Scientist: What kind of surface does this nanobody cover on its target, the archaeal bacterioopsin activator/sensor histidine kinase? These are the sequences.

Target, possibly a single domain: MTLRRDVLAAIDADRGAFRTRVSALIDEHDIDAVSVPTESDSPAVSAPAASDHPADRTEREAVLVDRVRALDDFPLGLTLTGPAYRDTPVVYVNRWFREWTGYALDELRGRNPRLFQAPDADADARADFREALSTWSTVTVELRNRRRDGTPFASRVSLRPLFGDAGTVTHWIAAQEPEPL

Starting nanobody: QVQLVESGGGSVQAGGSLRLSCAASGRFLFALTVAWFRQAPGKERENVAVIRAFRDSTYYAESVKGRFTISRDNAKNTVYLQMNSLKPEDTAVYYCAATFRIYRNFNAPEKYSYWGQGTQVTVSS

Folding the sequences together gives this model.
């Protein structure tokens, strides 16, 4: 099982399983485990007032963001987005990938991840992404991307749908292994 | 496809200093974990110092702790090894090595994907 697929599965894990899955993949892949949080590293967001009906997506999104942020120093790029019908807007990108690409988080939030793609990105790879998004399936593609300063790099990207309680895809998570060209 | 080129080796008397440089090709040094290794004649290659990707945390072999300093200059795309208080037992070929992965056992040579050609350091009594 590749590191990309193991990390995506950990982010998609059932309640309470995330830390166990991360510990296992750190051991299996011999990763320097410098950033796996304790329970206190999750933002202690006060529960919303009970009189309001907070959206399930808001609470689930907070959990997903905390999971990806726990992997800020993990040695691959992680991008969490919203659903395809909103053009997969970036919600969070781990620090490792922000540093690799040179983008600050506030430059990324709300934008479609195609912002990373080089102008000559492979049309077949883009078509494979579109098919996966429309069929709610996983995909792995190779892309040509660029840093904020224009420096090109290649990435092998795995994309996974994240299902909410209603059985629809509420988010997408991508894991990528960039390399210099 | 990262190329590493060492420089700065040479001969010095015991107690002297040298600064080794490791120039990396491309603009991704910030994302590389970089290590210095050394190999004396008839001995196994051993880790001397490591500087980790991004956060620049460092590790030193016990035999050089307090005397050697590893540092990174991302603008010059270069890693340095400042070697002070040199001893004859520091005589070796020094190699720069790098990897984009972060491993627990980063003092093992097989963890590194890219290697320089080496530079000779000779410390005379």
């Amino acid at each position: 099982m590749t590191l990309r697929r193991d990390v995506l599965a950990a982010i998609d894990a059932d309640r309470g399983a995330f830390r166990t899955r991360v510990s296992a993949l750190i051991d299996e892949h011999d990763i320097d485990a410098v950033s796996v949080p304790t329970e206190s590293d999750s933002p202690a967001v006060s529960a919303p007032a009970a009189s309001d009906h907070p959206a399930d997506r808001t609470e689930r999104e907070a959990v997903l963001v905390d999971r990806v942020r726990a992997l800020d120093d993990f040695p691959l790029g992680l991008t969490l987005t919203g659903p395809a019908y909103r053009d997969t807007p970036v919600v969070y990108v781990n620090r490792w990938f922000r540093e690799w690409t040179g983008y600050a988080l506030d430059e990324l939030r709300g934008r479609n991840p195609r912002l990373f793609q080089a102008p000559d990105a492979d049309a077949d790879a883009r078509a494979d992404f579109r098919e996966a998004l429309s069929t709610w399936s996983t995909v792995t593609v190779e892309l040509r991307n660029r840093r904020r300063d224009g420096t090109p790099f290649a990435s092998r990207v795995s994309l996974r749908p994240l299902f909410g309680d209603a059985g629809t895809v509420t988010h997408w998570i991508a894991a990528q292994e960039p390399e210099p060209l | 496809q990262v190329q590493l080129v060492e420089s700065g080796g040479g001969s010095v008397q015991a107690g002297g200093s040298l600064r080794l440089s490791c120039a990396a090709s491309g603009r991704f040094l910030f994302a590389l974990t970089v290590a210095w290794f050394r190999q004396a004649p008839g001995k196994e290659r051993e880790n001397v110092a490591v500087i980790r990707a991004f956060r620049d945390s460092t590790y030193y072999a016990e035999s050089v702790k307090g005397r050697f300093t590893i540092s990174r200059d991302n603008a010059k795309n270069t890693v340095y090894l400042q070697m002070n208080s040199l001893k004859p037992e520091d005589t070796a070929v020094y190699y720069c090595a790098a990897t984009f992965r972060i491993y627990r056992n980063f003092n093992a040579p097989e963890k590194y994907s890219y290697w320089g050609q080496g530079t000779q350091v000779t410390v005379s009594s």

Colleague: The surface has two parts. CDR1 sits on a patch around the target's Trp100, Arg147 and Pro180, while CDR3 reaches an acidic stretch containing Asp27, Asp30 and Asp32. CDR2 meets both. All structures and outcomes here are computed predictions, with no binding measurements behind them. Numbering runs sequentially along each chain, without an antibody scheme.

Scientist: What does F28L do in CDR1?

Colleague: The mutant ranks far worse. The binder's Phe28 nestles among the target's Trp100, Arg147, Thr151, Phe153 and Pro180, and with leucine there is no reliable docking. Leucine is hydrophobic too, but probably cannot fill the space as a broad, flat ring does.

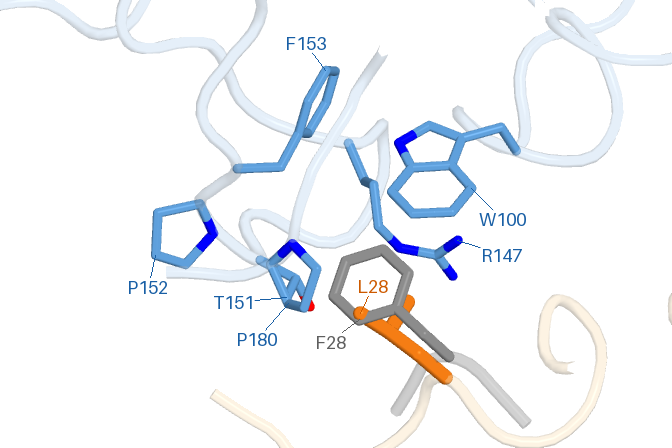
F28L beside the target's Trp100, Arg147 and Phe153, with the old side chain gray, the new one orange and target residues blue. Throughout, dashed lines are the polar contacts of just the one model drawn; the text counts only contacts that most of the models share.

Scientist: And F28L+Y103S?

Colleague: That also ranks far worse, again with an uncertain placement. The binder's Tyr103, in CDR3, normally rests against the target's Asp30. Since F28L alone causes a large drop, we cannot tell what serine contributes.

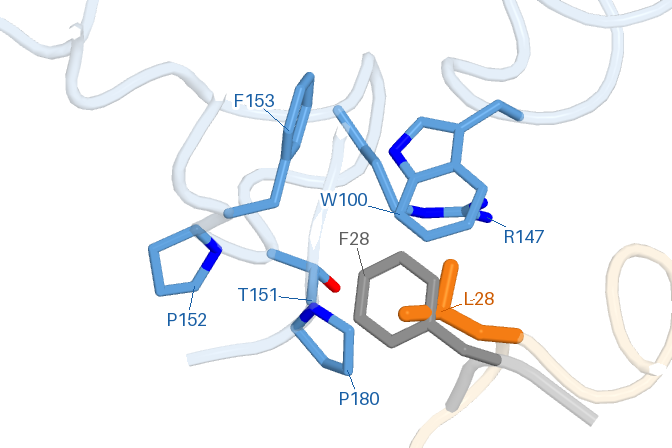
The F28L mutation of this pair, near the target's Trp100, Phe153 and Pro180.

Scientist: What about A53G+S57Q in CDR2?

Colleague: This mutant is predicted to bind better and becomes the parent sequence. Neither position holds a steady contact before or after. Elsewhere, the binder's Phe54 reaches the target's Trp100, and its Arg55 pairs with Glu99. Its Arg101 trades a salt bridge with Glu177 for a hydrogen bond to the Pro178 backbone, while its Ile102 lets go of Asp32. Glycine's flexibility might let CDR2 settle differently, but neither mutation can be credited separately.

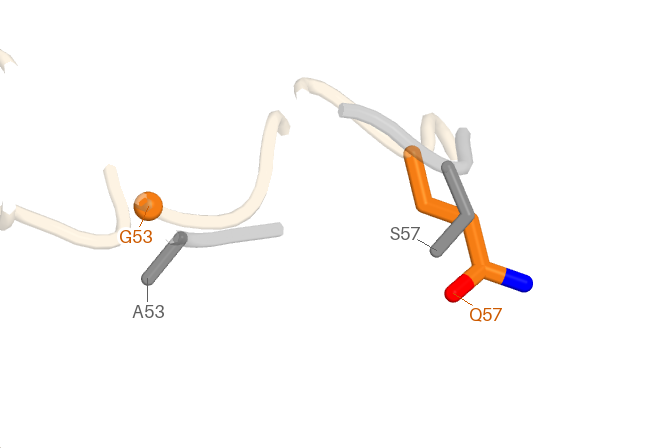
A53G+S57Q, with no target residue near enough to draw.

Scientist: How does F30Y in CDR1 fare?

Colleague: It ranks far worse. The binder's Phe30 lies against the target's Arg147. Tyrosine keeps that contact, touches Trp100, and hydrogen bonds to Arg147 and the Trp100 backbone. Meanwhile the binder's Arg101 loses its bond to Pro178, and its Tyr103 leaves His29. Accommodating the hydroxyl may shift the binder, though the contacts do not explain so large a drop.

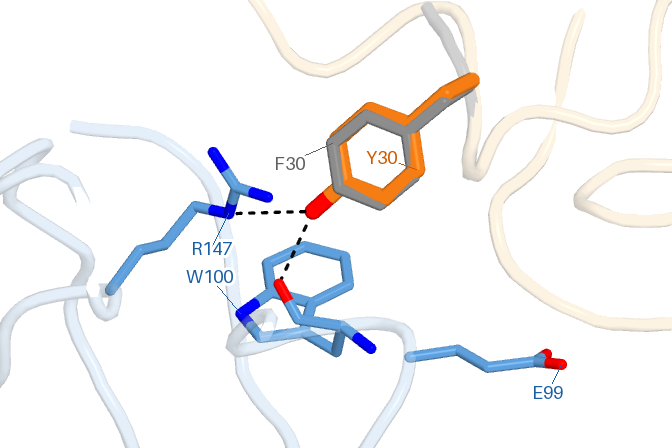
F30Y with the target's Glu99, Trp100 and Arg147.

Scientist: Suppose we take R55M+R104L.

Colleague: The predicted binding is far worse, and no dependable pose emerges. The binder's Arg55 forms salt bridges with the target's Asp73 and Glu99, despite the like-charged Arg95 nearby. Its Arg104, in CDR3, pairs with Asp27 and Asp30 and hydrogen bonds to the surrounding backbone. Hydrophobic side chains cannot replace those charge pairs, although each mutation's share of the loss is unknown.

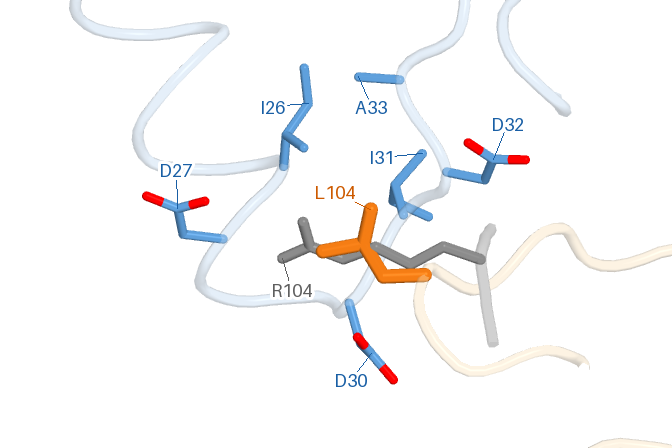
R104L beside the target's Ile26, Asp27, Asp30 and Asp32.

Scientist: What happens with R27V in CDR1?

Colleague: It ranks far worse than the parent sequence. The binder's Arg27 leans on the target's Thr151, and the valine mutant has no trustworthy placement. That modest contact hardly accounts for the result.

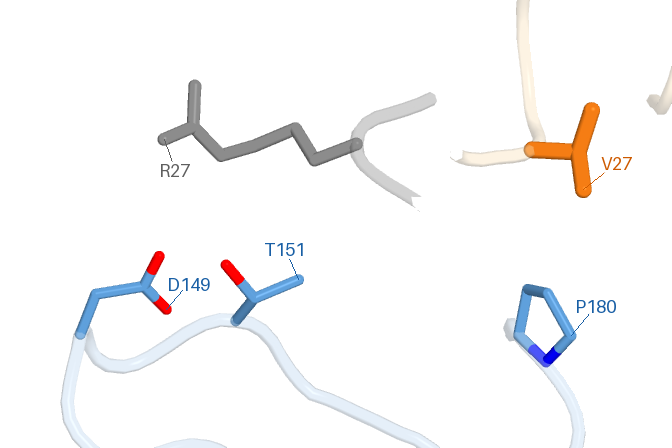
R27V overlaid on the parent sequence's pose, near the target's Asp149, Thr151 and Pro180.

Scientist: And the combination F30Y+I102P?

Colleague: This one ranks worse. The binder's Tyr30 again hydrogen bonds to the target's Arg147 and Trp100 backbone. In CDR3, Ile102 only grazes the target's Pro75, and proline brushes both Pro75 and Asp32. The binder's Arg101 loses its links to Pro178 and Glu179, and its Tyr103 leaves Leu3. The drop is smaller than with F30Y alone, so proline may offset some of the cost.

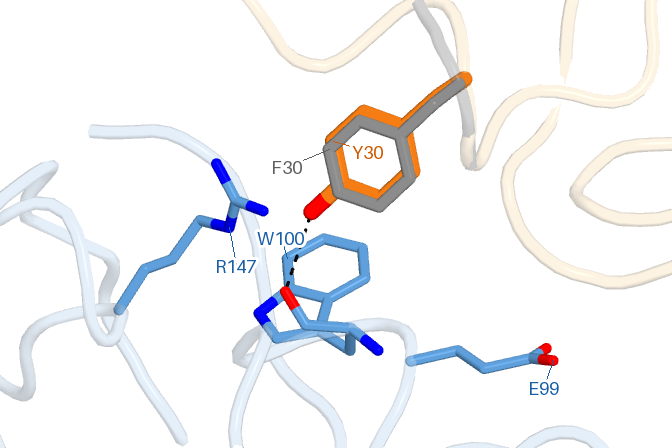
The F30Y mutation of this pair, with the target's Trp100 and Arg147.

Scientist: How about L29F+F30Y?

Colleague: It is predicted to bind worse. The binder's position 29, in CDR1, makes no lasting contact as leucine or phenylalanine. Tyr30 forms the same hydrogen bonds, while Arg101 no longer lies against the target's Glu177. Once more, added hydrogen bonds do not bring a better rank.

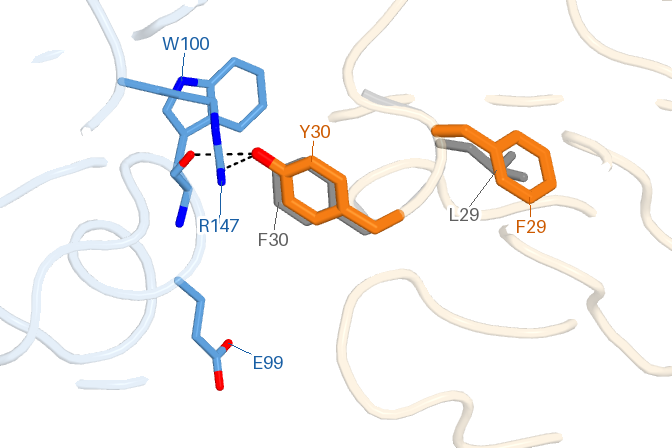
L29F+F30Y, shown with the target's Glu99, Trp100 and Arg147.

Scientist: What comes of F30S+R55T?

Colleague: That mutant ranks far worse, with no convincing docking. Two small polar residues replace the ring against the target's Arg147 and the charge that pairs with Asp73 and Glu99. Either loss, or both, could be responsible.

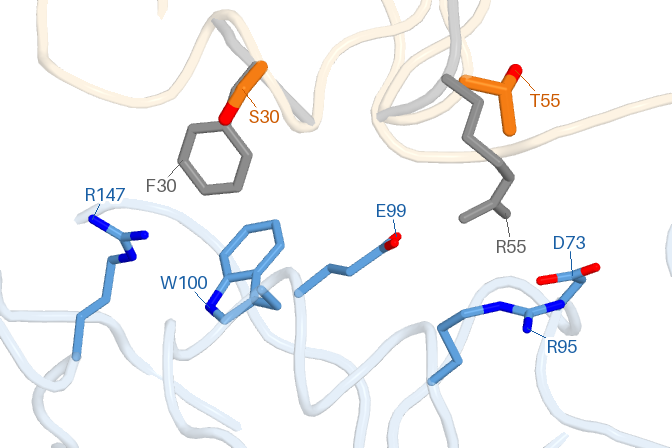
F30S+R55T laid over the parent sequence's pose, with the target's Asp73, Glu99, Trp100 and Arg147.

Scientist: Does R27M behave like R27V?

Colleague: Yes, it ranks far worse, and its placement is just as unsettled. Methionine is long and flexible enough that it might lie against the target's Thr151, so length alone seems insufficient. Both replacements remove a positive charge, which may matter on this acidic target, though the contacts show no salt bridge from Arg27.

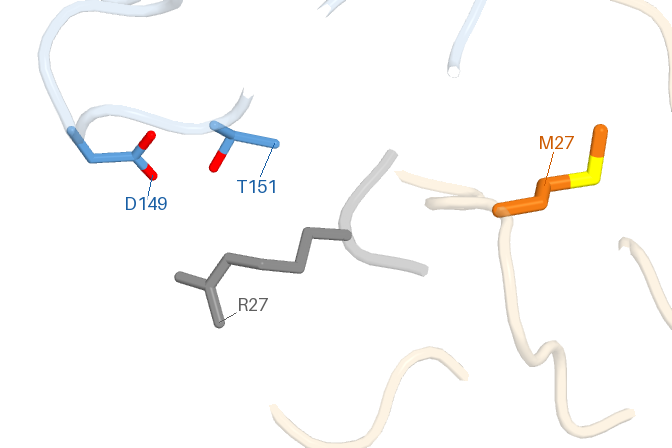
R27M superimposed on the parent sequence's pose, beside the target's Asp149 and Thr151.

Scientist: What about F106K in CDR3?

Colleague: It is predicted to bind better, so it joins A53G+S57Q in the parent sequence. The binder's Phe106 rests on the target's Asp32, whereas lysine forms a salt bridge with it, plausibly a better match for a carboxylate. The binder's Tyr59 and Ile102 backbone also gain hydrogen bonds to Asp32, while Arg52 loses its salt bridge there. The binder's Arg101 gives up the Pro178 backbone and regains its salt bridge with Glu177.

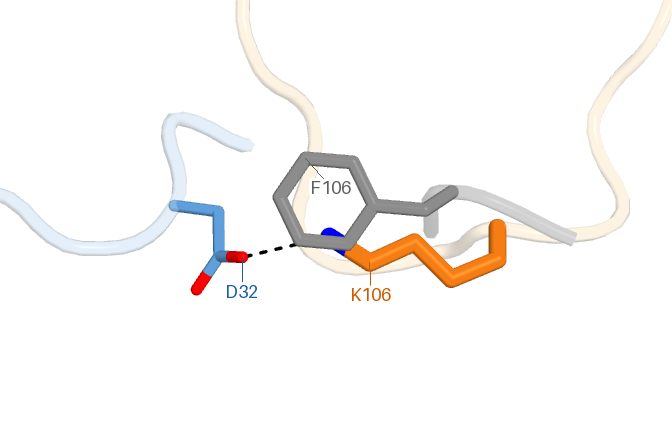
F106K next to the target's Asp32.

Scientist: How does F28Y compare?

Colleague: It ranks worse. Tyrosine stays against the target's Trp100 and Pro180 and hydrogen bonds to the Pro152 backbone, but loses phenylalanine's contacts with Arg147, Thr151 and Phe153. Taken with F28L, this suggests a site that suits an unadorned aromatic ring.

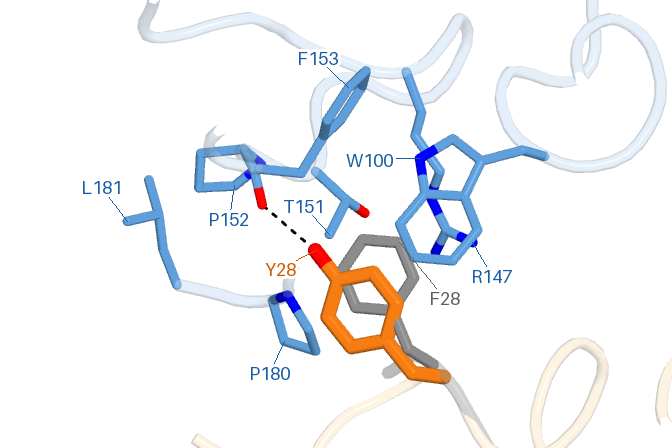
F28Y among the target's Trp100, Arg147, Pro152, Phe153 and Pro180.

Scientist: And I102P+K111R, both in CDR3?

Colleague: The pair ranks better and is carried into the parent sequence. Proline keeps Ile102's backbone hydrogen bond with the target's Asp32, but lies against Pro75 instead of Asp32. Arginine keeps Lys111's salt bridge with Asp30 and also presses against that residue. The binder's Arg52 regains Asp32 and its Arg101 touches Ile31, while Arg55 loses Asp73 and Tyr59 loses Asp32. A stiffer loop and a broader charged group could both help, but their effects are not separated.

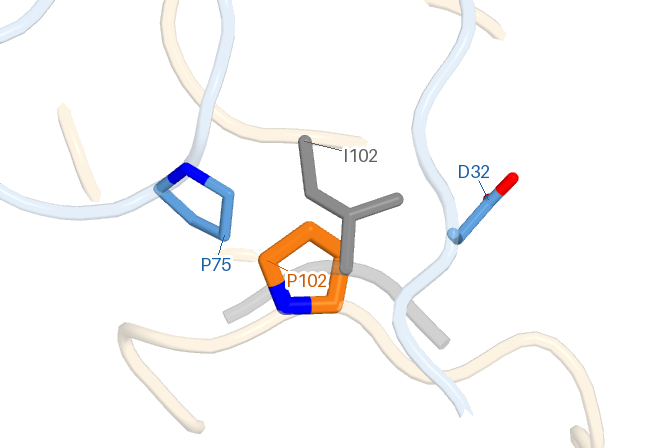
I102P with the target's Asp32 and Pro75.

Scientist: What does R55T+R101Q give?

Colleague: A mutant predicted to bind worse. Threonine escapes Arg55's proximity to the target's Arg95, but loses the Glu99 salt bridge and holds no steady contact. Glutamine touches Pro75, giving up Arg101's salt bridge with Glu177 and its contacts with Leu3 and Ile31. The lost charge pairs are a likely cause, though I cannot say which matters more.

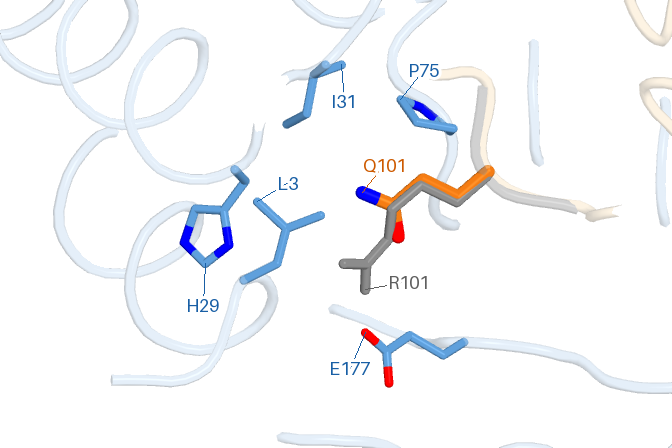
R101Q amid the target's Leu3, Ile31, Pro75 and Glu177.

Scientist: And F30D?

Colleague: It ranks worse. Aspartate forms a salt bridge with the target's Arg147, but phenylalanine's close fit against Trp100 and Arg147 is gone. The binder's Arg27 gains a bond to Arg147, Arg52 and Arg55 reach Asp73, and Arg101 leaves Ile31. As with tyrosine, polar bonds seem a poor exchange for a plain nonpolar ring.

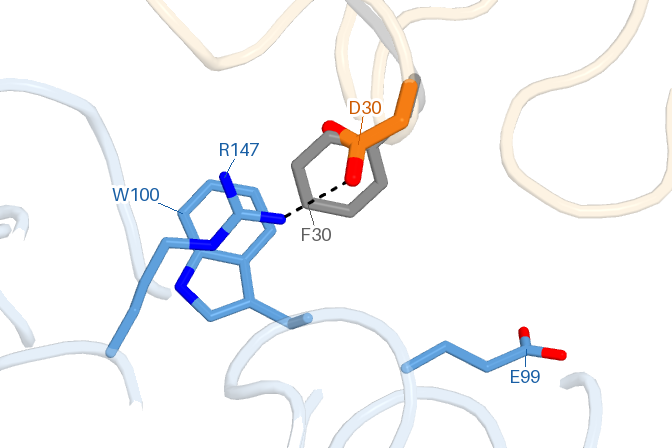
F30D facing the target's Glu99, Trp100 and Arg147.

Scientist: How does F30Y+R111E turn out?

Colleague: It ranks far worse and cannot be placed with confidence. The binder's Phe30 lies against the target's Trp100 and Arg147, and its Arg111 pairs with Asp30. Glutamate would probably repel that aspartate, but F30Y alone was already very costly, so the charge reversal cannot take all the blame.

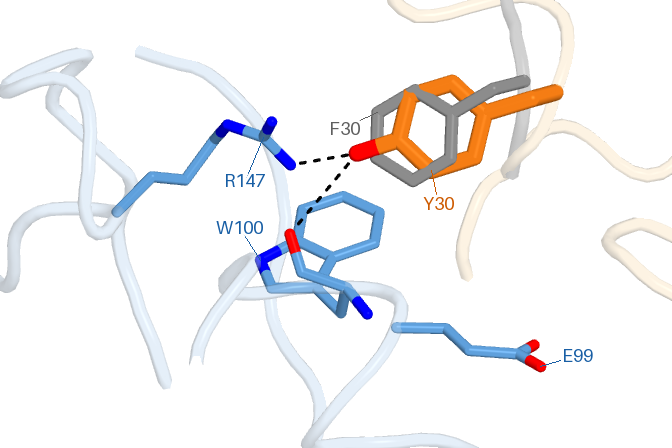
The F30Y mutation of this pair, near the target's Glu99, Trp100 and Arg147.

Scientist: Which design is best overall?

Colleague: The one carrying A53G+S57Q+I102P+F106K+K111R. It ranks far better than the start, and its predicted interface is confident.

Final nanobody: QVQLVESGGGSVQAGGSLRLSCAASGRFLFALTVAWFRQAPGKERENVAVIRGFRDQTYYAESVKGRFTISRDNAKNTVYLQMNSLKPEDTAVYYCAATFRPYRNKNAPERYSYWGQGTQVTVSS

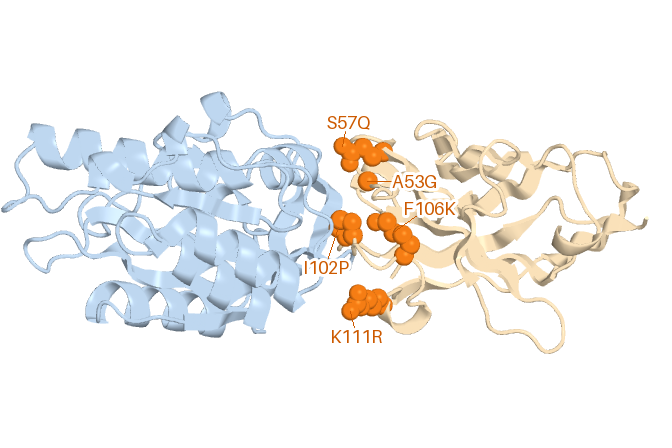
The final complex, with the target pale blue, the binder pale orange and the side chains that differ from the start as orange spheres.

Scientist: So what does this target want from a binder?

Colleague: The predictions favor aromatic rings on the patch around the target's Trp100 and Arg147. That means phenylalanine at binder positions 28 and 30, with Arg27 kept beside them. The binder's Phe54 and Phe100 also cover this side, though neither was varied.

For the acidic residues, they favor positive side chains: the binder's Arg104 and Arg111 at the target's Asp30, Arg52 and Lys106 at Asp32, Arg55 at Glu99, and Arg101 at Glu177. Only Lys106 has support from a single mutation. Gly53, Gln57 and Pro102 are favored as parts of pairs.

The predictions argue against shrinking the rings at positions 28 and 30 or making them polar, even to gain a hydrogen bond or salt bridge, and against removing positive charge from the binding loops.